Researcher: The target is the addiction module toxin RelE, from bacteria.

Target sequence: MKYKVLITDIAKEDIKEKKKYILRNFKYREYAEYFSRKIKKAVHELDTLPDGYGTTGFRYRGYDIYLKAYKNYLLFYTVDKSAATVTVLRILQDGMDWENIIRQWISRKH

Starting minibinder sequence: SRRNRDGLTPEEEDRLEERFIREMFDLSSDLPPEKVRIFARVVVAANRGDDSEETRREYRELKAYLRRKGEEHARAFLRVIRYLVRKFGRQ

The two are predicted to dock like this:
Amino acid sequence: MKYKVLITDIAKEDIKEKKKYILRNFKYREYAEYFSRKIKKAVHELDTLPDGYGTTGFRYRGYDIYLKAYKNYLLFYTVDKSAATVTVLRILQDGMDWENIIRQWISRKH
Amino acid sequence: SRRNRDGLTPEEEDRLEERFIREMFDLSSDLPPEKVRIFARVVVAANRGDDSEETRREYRELKAYLRRKGEEHARAFLRVIRYLVRKFGRQ
Repeated sequence: MKYKVLITDIAKEDIKEKKKYILRNFKYREYAEYFSRKIKKAVHELDTLPDGYGTTGFRYRGYDIYLKAYKNYLLFYTVDKSAATVTVLRILQDGMDWENIIRQWISRKH
Repeated sequence: SRRNRDGLTPEEEDRLEERFIREMFDLSSDLPPEKVRIFARVVVAANRGDDSEETRREYRELKAYLRRKGEEHARAFLRVIRYLVRKFGRQ
């Protein structure tokens, strides 16, 4: 069964911020574009068995927040099985204090 | 196809660029944040032909780090640097 994968505006901003970092610090546009393609592909691969990864222990709007690692990135998402929909909430770099980031993000109005 | 000043056809040049970009991504995506910053500086220096002592020190540090992860990591890093020096670092 394949899930529809939706990316929130804030997760899109996470990708955009990393592209800006790459462009600013590596100064090579083709690398920034390649990063964008690879991360988006990894996000869309959540369409298959998205509930087969571990949960974070946090919940958002009644759904468990799942975590999938992709290289040095962490993909945070929810799974609505009844609608066959994955919603990607955040894309953070491994090594960040993601528990605190996610906790703060959940506690704010959306 | 005509060959450029490096003796490469357009197809060969495209293939080398694809590998370069892929290897840059693979190397940087396996590094902690502070090593990514060093990698970015080394890449920019190679692009500019910067041969300063600080640049050489950072290059050696990163190379040693990558070699500890595996010889293939070090070889990929060297290919990335060679590509930059060939393509951009002549002045």

Modeller: Every structure and binding outcome here comes from computation rather than measurement.

Researcher: Does the binder's F25G variant gain or lose affinity compared with the starting design?

Modeller: It loses a great deal of predicted affinity, so the start remains the incumbent. F25, on binder helix 1, lies against the target's helical Y31, Y34, F35 and K38 and its loop residue K71. With glycine, no reliable bound arrangement emerges, suggesting that the ring anchors the binder in this largely aromatic patch.

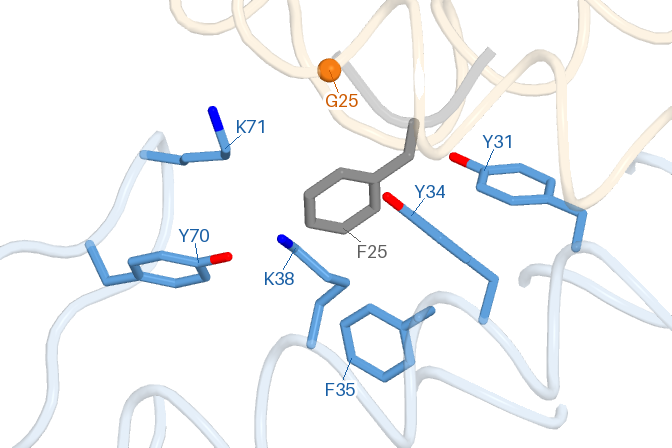
F25G laid onto the earlier pose, with the old side chain gray, the new residue orange, and target Y31, Y34, F35, K38, Y70 and K71 blue. These views use one predicted model apiece and draw its polar contacts as dashes; some don't hold up in repeat predictions, and the text doesn't count them.

Researcher: Does I21A leave the target bound more firmly than the incumbent does?

Modeller: Yes, far more firmly in the prediction, and it becomes the incumbent. On helix 1, isoleucine touches target E30 and Y34. Alanine meets target E30 and Y31 and makes a backbone hydrogen bond to Y28. Binder E17 and M24 also reach target Y28. The smaller side chain probably lets the helix settle closer.

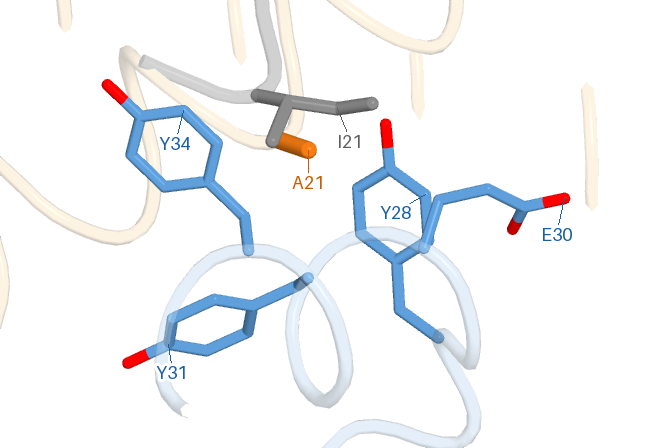
I21A with target Y28, E30, Y31 and Y34.

Researcher: I'm deciding whether to order F39V. Does it bind better or worse than the incumbent?

Modeller: Much worse; predicted binding drops sharply, so F39 stays. Either side chain on helix 2 touches target F26, but with valine, binder A21 loses target Y31, binder M24 loses target Y28, and binder S29 loses its backbone-to-backbone hydrogen bond with target N72. Other contacts appear, but the larger ring may be needed to seat the binder well.

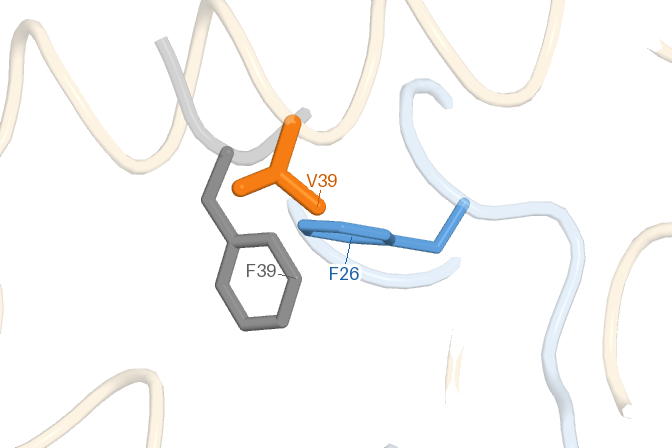
F39V with target F26.

Researcher: What would you expect A21E to do to binding strength?

Modeller: Probably weaken it greatly, so alanine is kept. A21 fits against target Y28, E30 and Y31, whereas the glutamate variant cannot be placed with confidence. A longer, negative side chain plausibly crowds this spot and repels target E30.

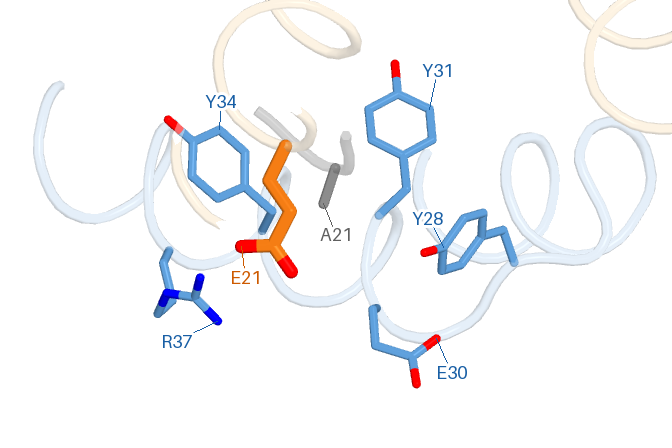
A21E with target Y28, E30, Y31, Y34 and R37.

Researcher: Would F25E be a stronger or a weaker candidate?

Modeller: Far weaker, the prediction suggests, and it is dropped. The incumbent's ring nestles among target Y31, Y34, F35, K38, Y70 and K71; with glutamate, the binding mode is uncertain. Although the lysines offer opposite charges, these apparently cannot make up for losing a broad nonpolar surface.

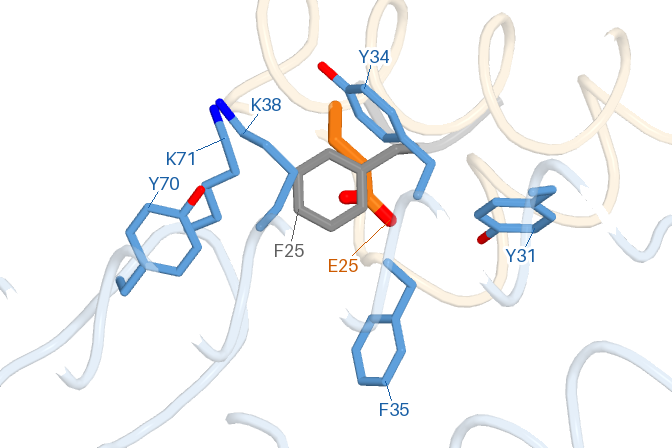
F25E laid onto the earlier pose, with target Y31, Y34, F35, K38, Y70 and K71.

Researcher: Does L84V gain or lose affinity?

Modeller: It loses predicted affinity, so L84 stays. Both residues contact target Y28 from helix 4. With valine, binder V43 and N47 also engage that tyrosine, but binder E17 and A21 lose their backbone hydrogen bonds to it. The shorter side chain may favor a less suitable fit around this target loop.

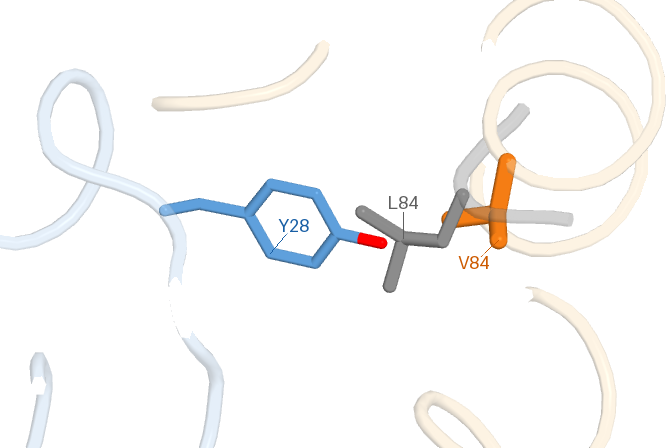
L84V with target Y28.

Researcher: Does A40S hold the target more firmly?

Modeller: No, less firmly as modelled, and the incumbent stands. Alanine on helix 2 rests against target F26; serine keeps that contact and adds target N25. The contacts alone do not explain the loss, though putting a hydroxyl against a nonpolar ring may cost it favorable interactions with water.

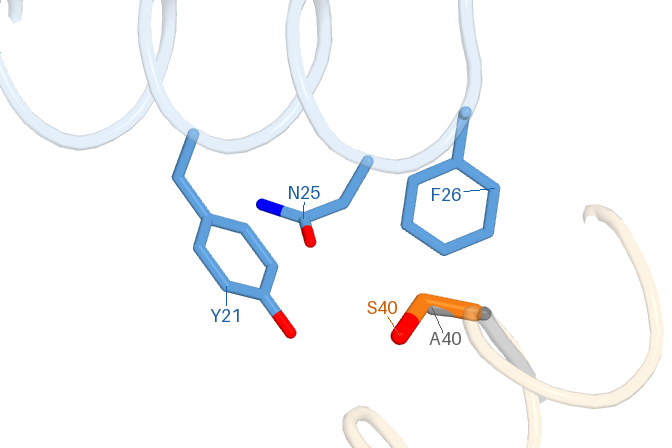
A40S with target Y21, N25 and F26.

Researcher: If I order F20A, should I expect better or worse binding?

Modeller: Better; predicted binding improves, and F20A joins I21A in the incumbent. The helix 1 phenylalanine leans on target Y28, which alanine only grazes. Binder E18 now meets target Y34, binder D26 forms a salt bridge with target K71, and binder V36 reaches target F26. Removing the ring may let the interface resettle. The backbone hydrogen bonds to target Y28 disappear here too, so they seem dispensable.

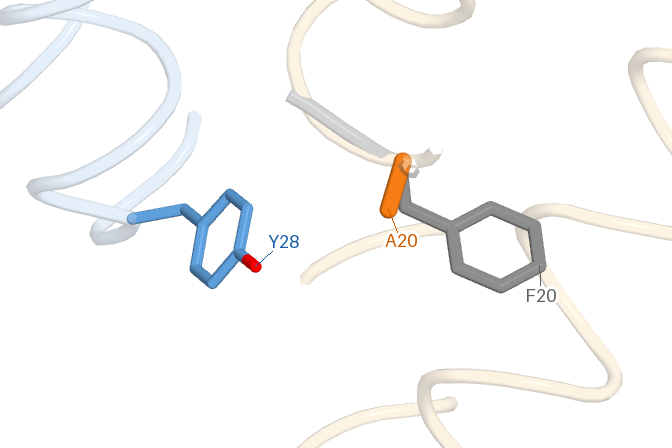
F20A with target Y28.

Researcher: What should R22M do to binding, if anything?

Modeller: It is expected to weaken it severely, so R22 is retained. This helix 1 arginine lies against target Y34, and the methionine variant has no dependable docked position. Arginine's flat, charged end can interact well with aromatic rings, which a purely nonpolar replacement may fail to reproduce.

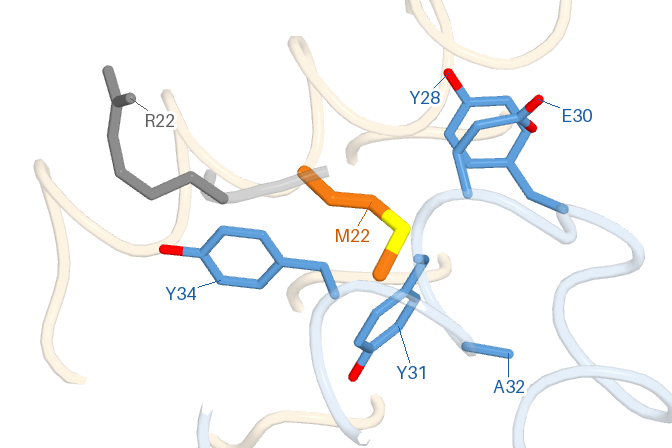
R22M laid onto the earlier pose, with target Y28, E30, Y31, A32 and Y34.

Researcher: Is A21D a stronger or a weaker candidate?

Modeller: Weaker, by prediction, so A21 remains. In the incumbent, alanine touches target E30 and Y34. Aspartate keeps the Y34 contact and hydrogen-bonds to target Y28, but no longer touches E30. Together with isoleucine and glutamate, this suggests the position suits something small and uncharged.

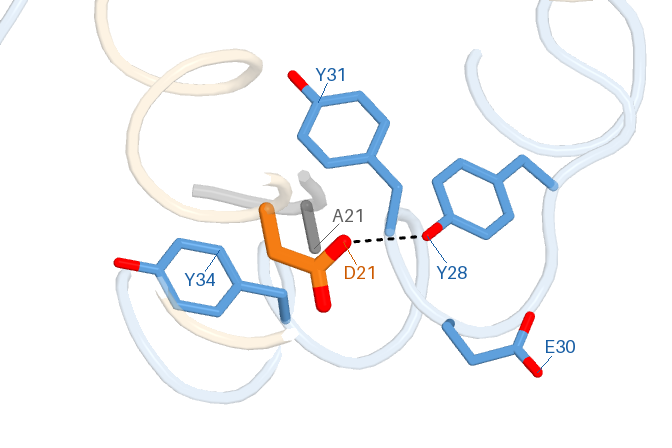
A21D with target Y28, E30, Y31 and Y34.

Researcher: Does the R15E mutation gain or lose affinity?

Modeller: Neither; computed affinity is roughly conserved, and the incumbent keeps R15. Neither residue at this helix 1 position makes a persistent contact with the target, which probably explains why even reversing the charge matters so little.

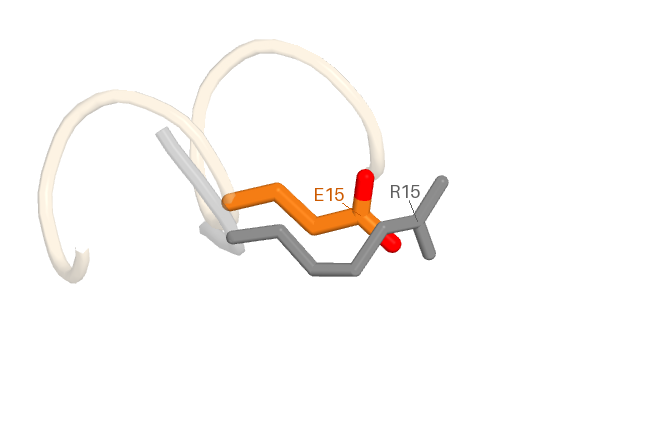
R15E, with no target residue close enough to be drawn.

Researcher: Does F25Y leave the target more firmly bound?

Modeller: No, far less firmly in the prediction, so it is set aside. Tyrosine preserves the contacts with target Y31, Y34, F35, K38 and K71, and replaces packing against the strand residue Y70 with a hydrogen bond. That hardly explains so large a loss, but the site may have little tolerance for the hydroxyl's added bulk and polarity.

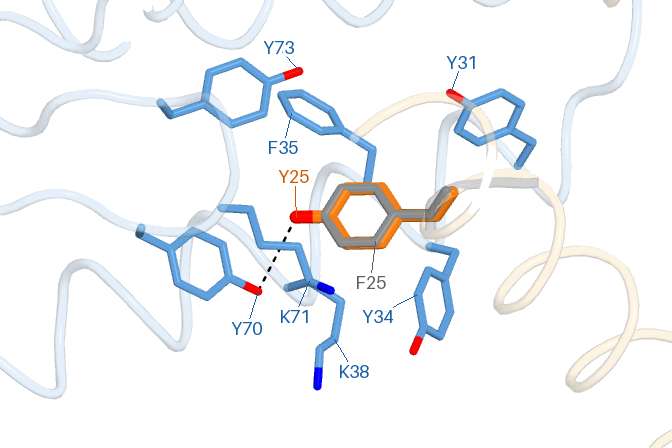
F25Y with target Y31, Y34, F35, K38, Y70, K71 and Y73.

Researcher: I'm considering ordering N47Q. Does it bind better or worse?

Modeller: Better; modelled binding improves, and the incumbent becomes F20A/I21A/N47Q. Asparagine on helix 2 has no consistent target partner, while glutamine hydrogen-bonds to the backbone of target F26. The extra methylene presumably gives the same amide group the reach it needs.

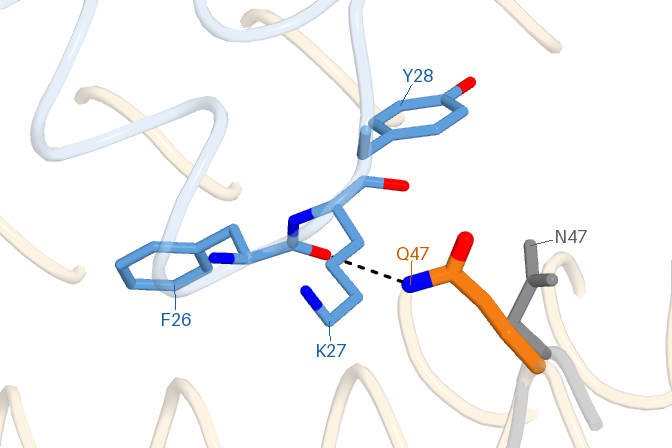
N47Q with target F26, K27 and Y28.

Researcher: With Q47 in place, what would you expect from F25Y?

Modeller: Again, much weaker predicted binding, so F25 stays. Tyrosine occupies the same patch as phenylalanine and hydrogen-bonds to target Y70, and this time binder E18 also loses touch with target Y34. Both trials suggest that a new hydrogen bond need not repay the cost of accommodating a polar group.

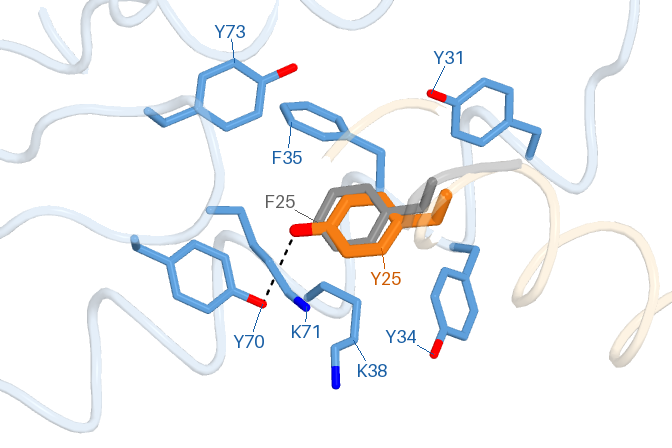
F25Y with target Y31, Y34, F35, K38, Y70, K71 and Y73.

Researcher: Would R22V make a stronger or a weaker candidate?

Modeller: Much weaker, as computed, and it is not adopted. Valine touches target Y34 as arginine does, but binder E18 loses that tyrosine and binder Y83 loses its hydrogen bond to target Y28. As with methionine, nonpolar contact alone seems a poor substitute for arginine's reach and charge.

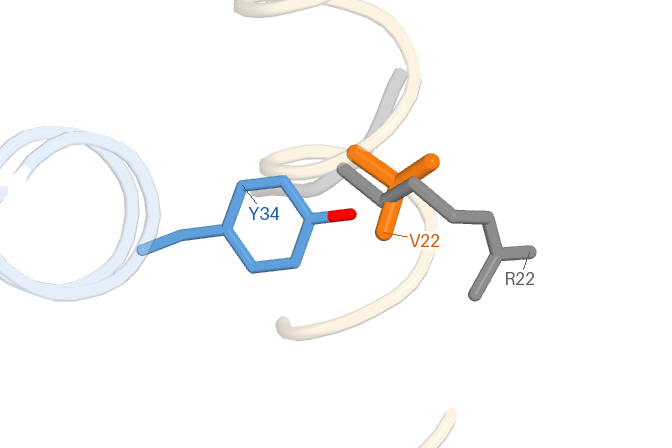
R22V with target Y34.

Researcher: Does M24I gain or lose affinity against the incumbent?

Modeller: It loses predicted affinity heavily, so M24 is kept. Both helix 1 residues contact target Y28 and Y31, but the hydrogen bond from binder Y83 to target Y28 disappears. Flexible, unbranched methionine may fit against these rings in a way that isoleucine, branched near the backbone, cannot.

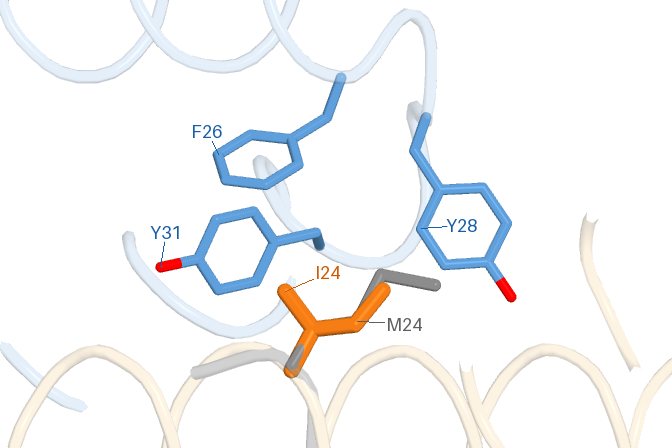
M24I with target F26, Y28 and Y31.

Researcher: Is the target held more firmly with E17Q?

Modeller: No, about as firmly in the model, so E17 stays. This helix 1 glutamate touches target E30, bringing like charges together. Glutamine keeps the contact and removes the charge, so the unchanged outcome suggests that the repulsion costs little.

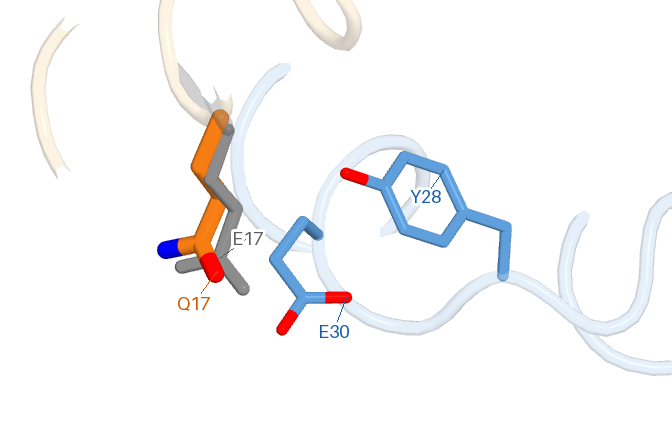
E17Q with target Y28 and E30.

Researcher: Before I order D26E, does it bind better or worse?

Modeller: Neither; predicted binding is about the same, and D26 is retained. Both acids form a salt bridge from helix 1 to target K71. The long, flexible lysine can probably accommodate either length.

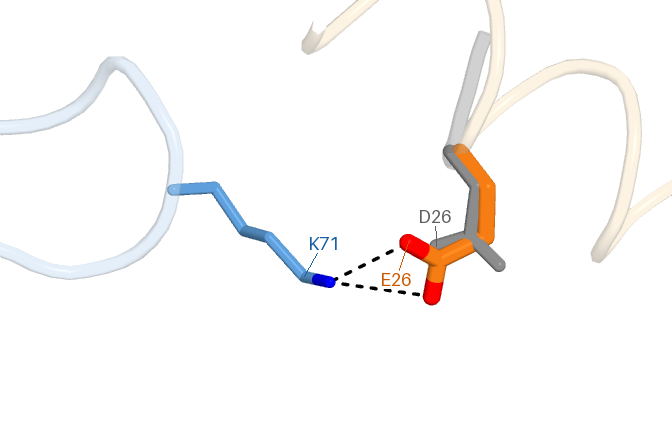
D26E with target K71.

Researcher: What would you expect V43M to do to binding strength?

Modeller: Probably weaken it, according to the prediction, so V43 stays. Valine and methionine both meet target F26 from helix 2. The contacts give no clear reason, though the longer side chain may fit less neatly beside the ring.

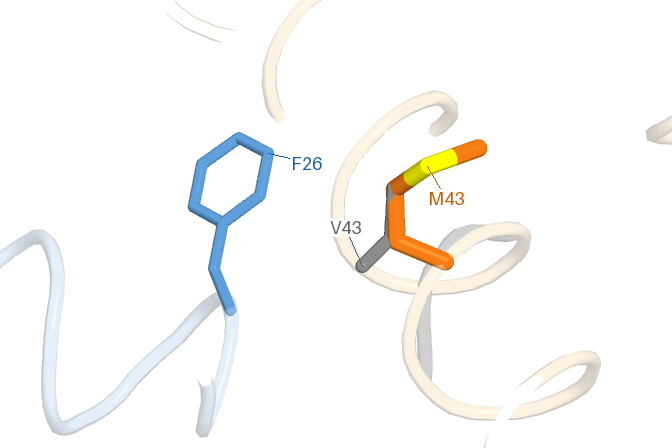
V43M with target F26.

Researcher: Which design comes out best overall?

Modeller: F20A/I21A/N47Q, which is predicted to bind far better than the start and has a confidently modelled interface.

Its sequence: SRRNRDGLTPEEEDRLEERAAREMFDLSSDLPPEKVRIFARVVVAAQRGDDSEETRREYRELKAYLRRKGEEHARAFLRVIRYLVRKFGRQ

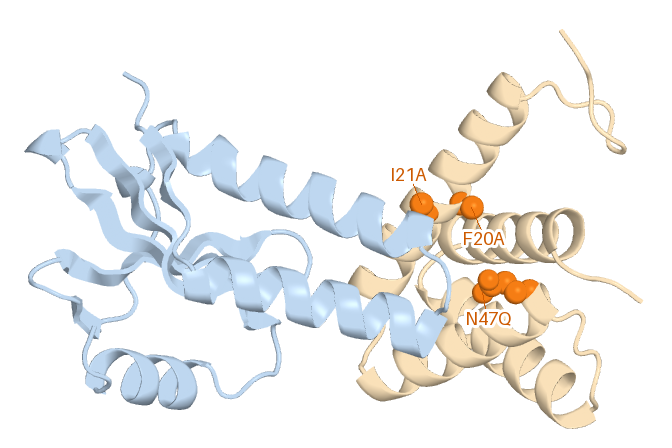
The whole final complex, with the target pale blue, the binder pale orange, and the side chains changed by F20A/I21A/N47Q as orange spheres.

Researcher: What does this target want from a binder?

Modeller: The predictions favor a close fit around its aromatic residues. On binder helix 1, that means phenylalanine at 25 against target Y31, Y34, F35 and Y70, methionine at 24 beside target Y28 and Y31, and arginine at 22 against target Y34. Small alanines are favored at 20 and 21, apparently leaving room for the helix to settle, and either acid at 26 can pair with target K71.

Around target F26, the predictions favor a large ring at binder position 39, compact nonpolar residues at 40 and 43, and glutamine at 47 to reach the target backbone. On helix 4, leucine is preferred to valine at 84, while binder Y83 and F88 contact target Y28 in the final model, though neither is varied in these trials.

They disfavor removing the ring or adding polarity at binder position 25, bulk or negative charge at 21, nonpolar replacements at 22, branching at 24, a small residue at 39, a hydroxyl at 40 and extra length at 43. The charge changes tried at 15 and 17 make little predicted difference.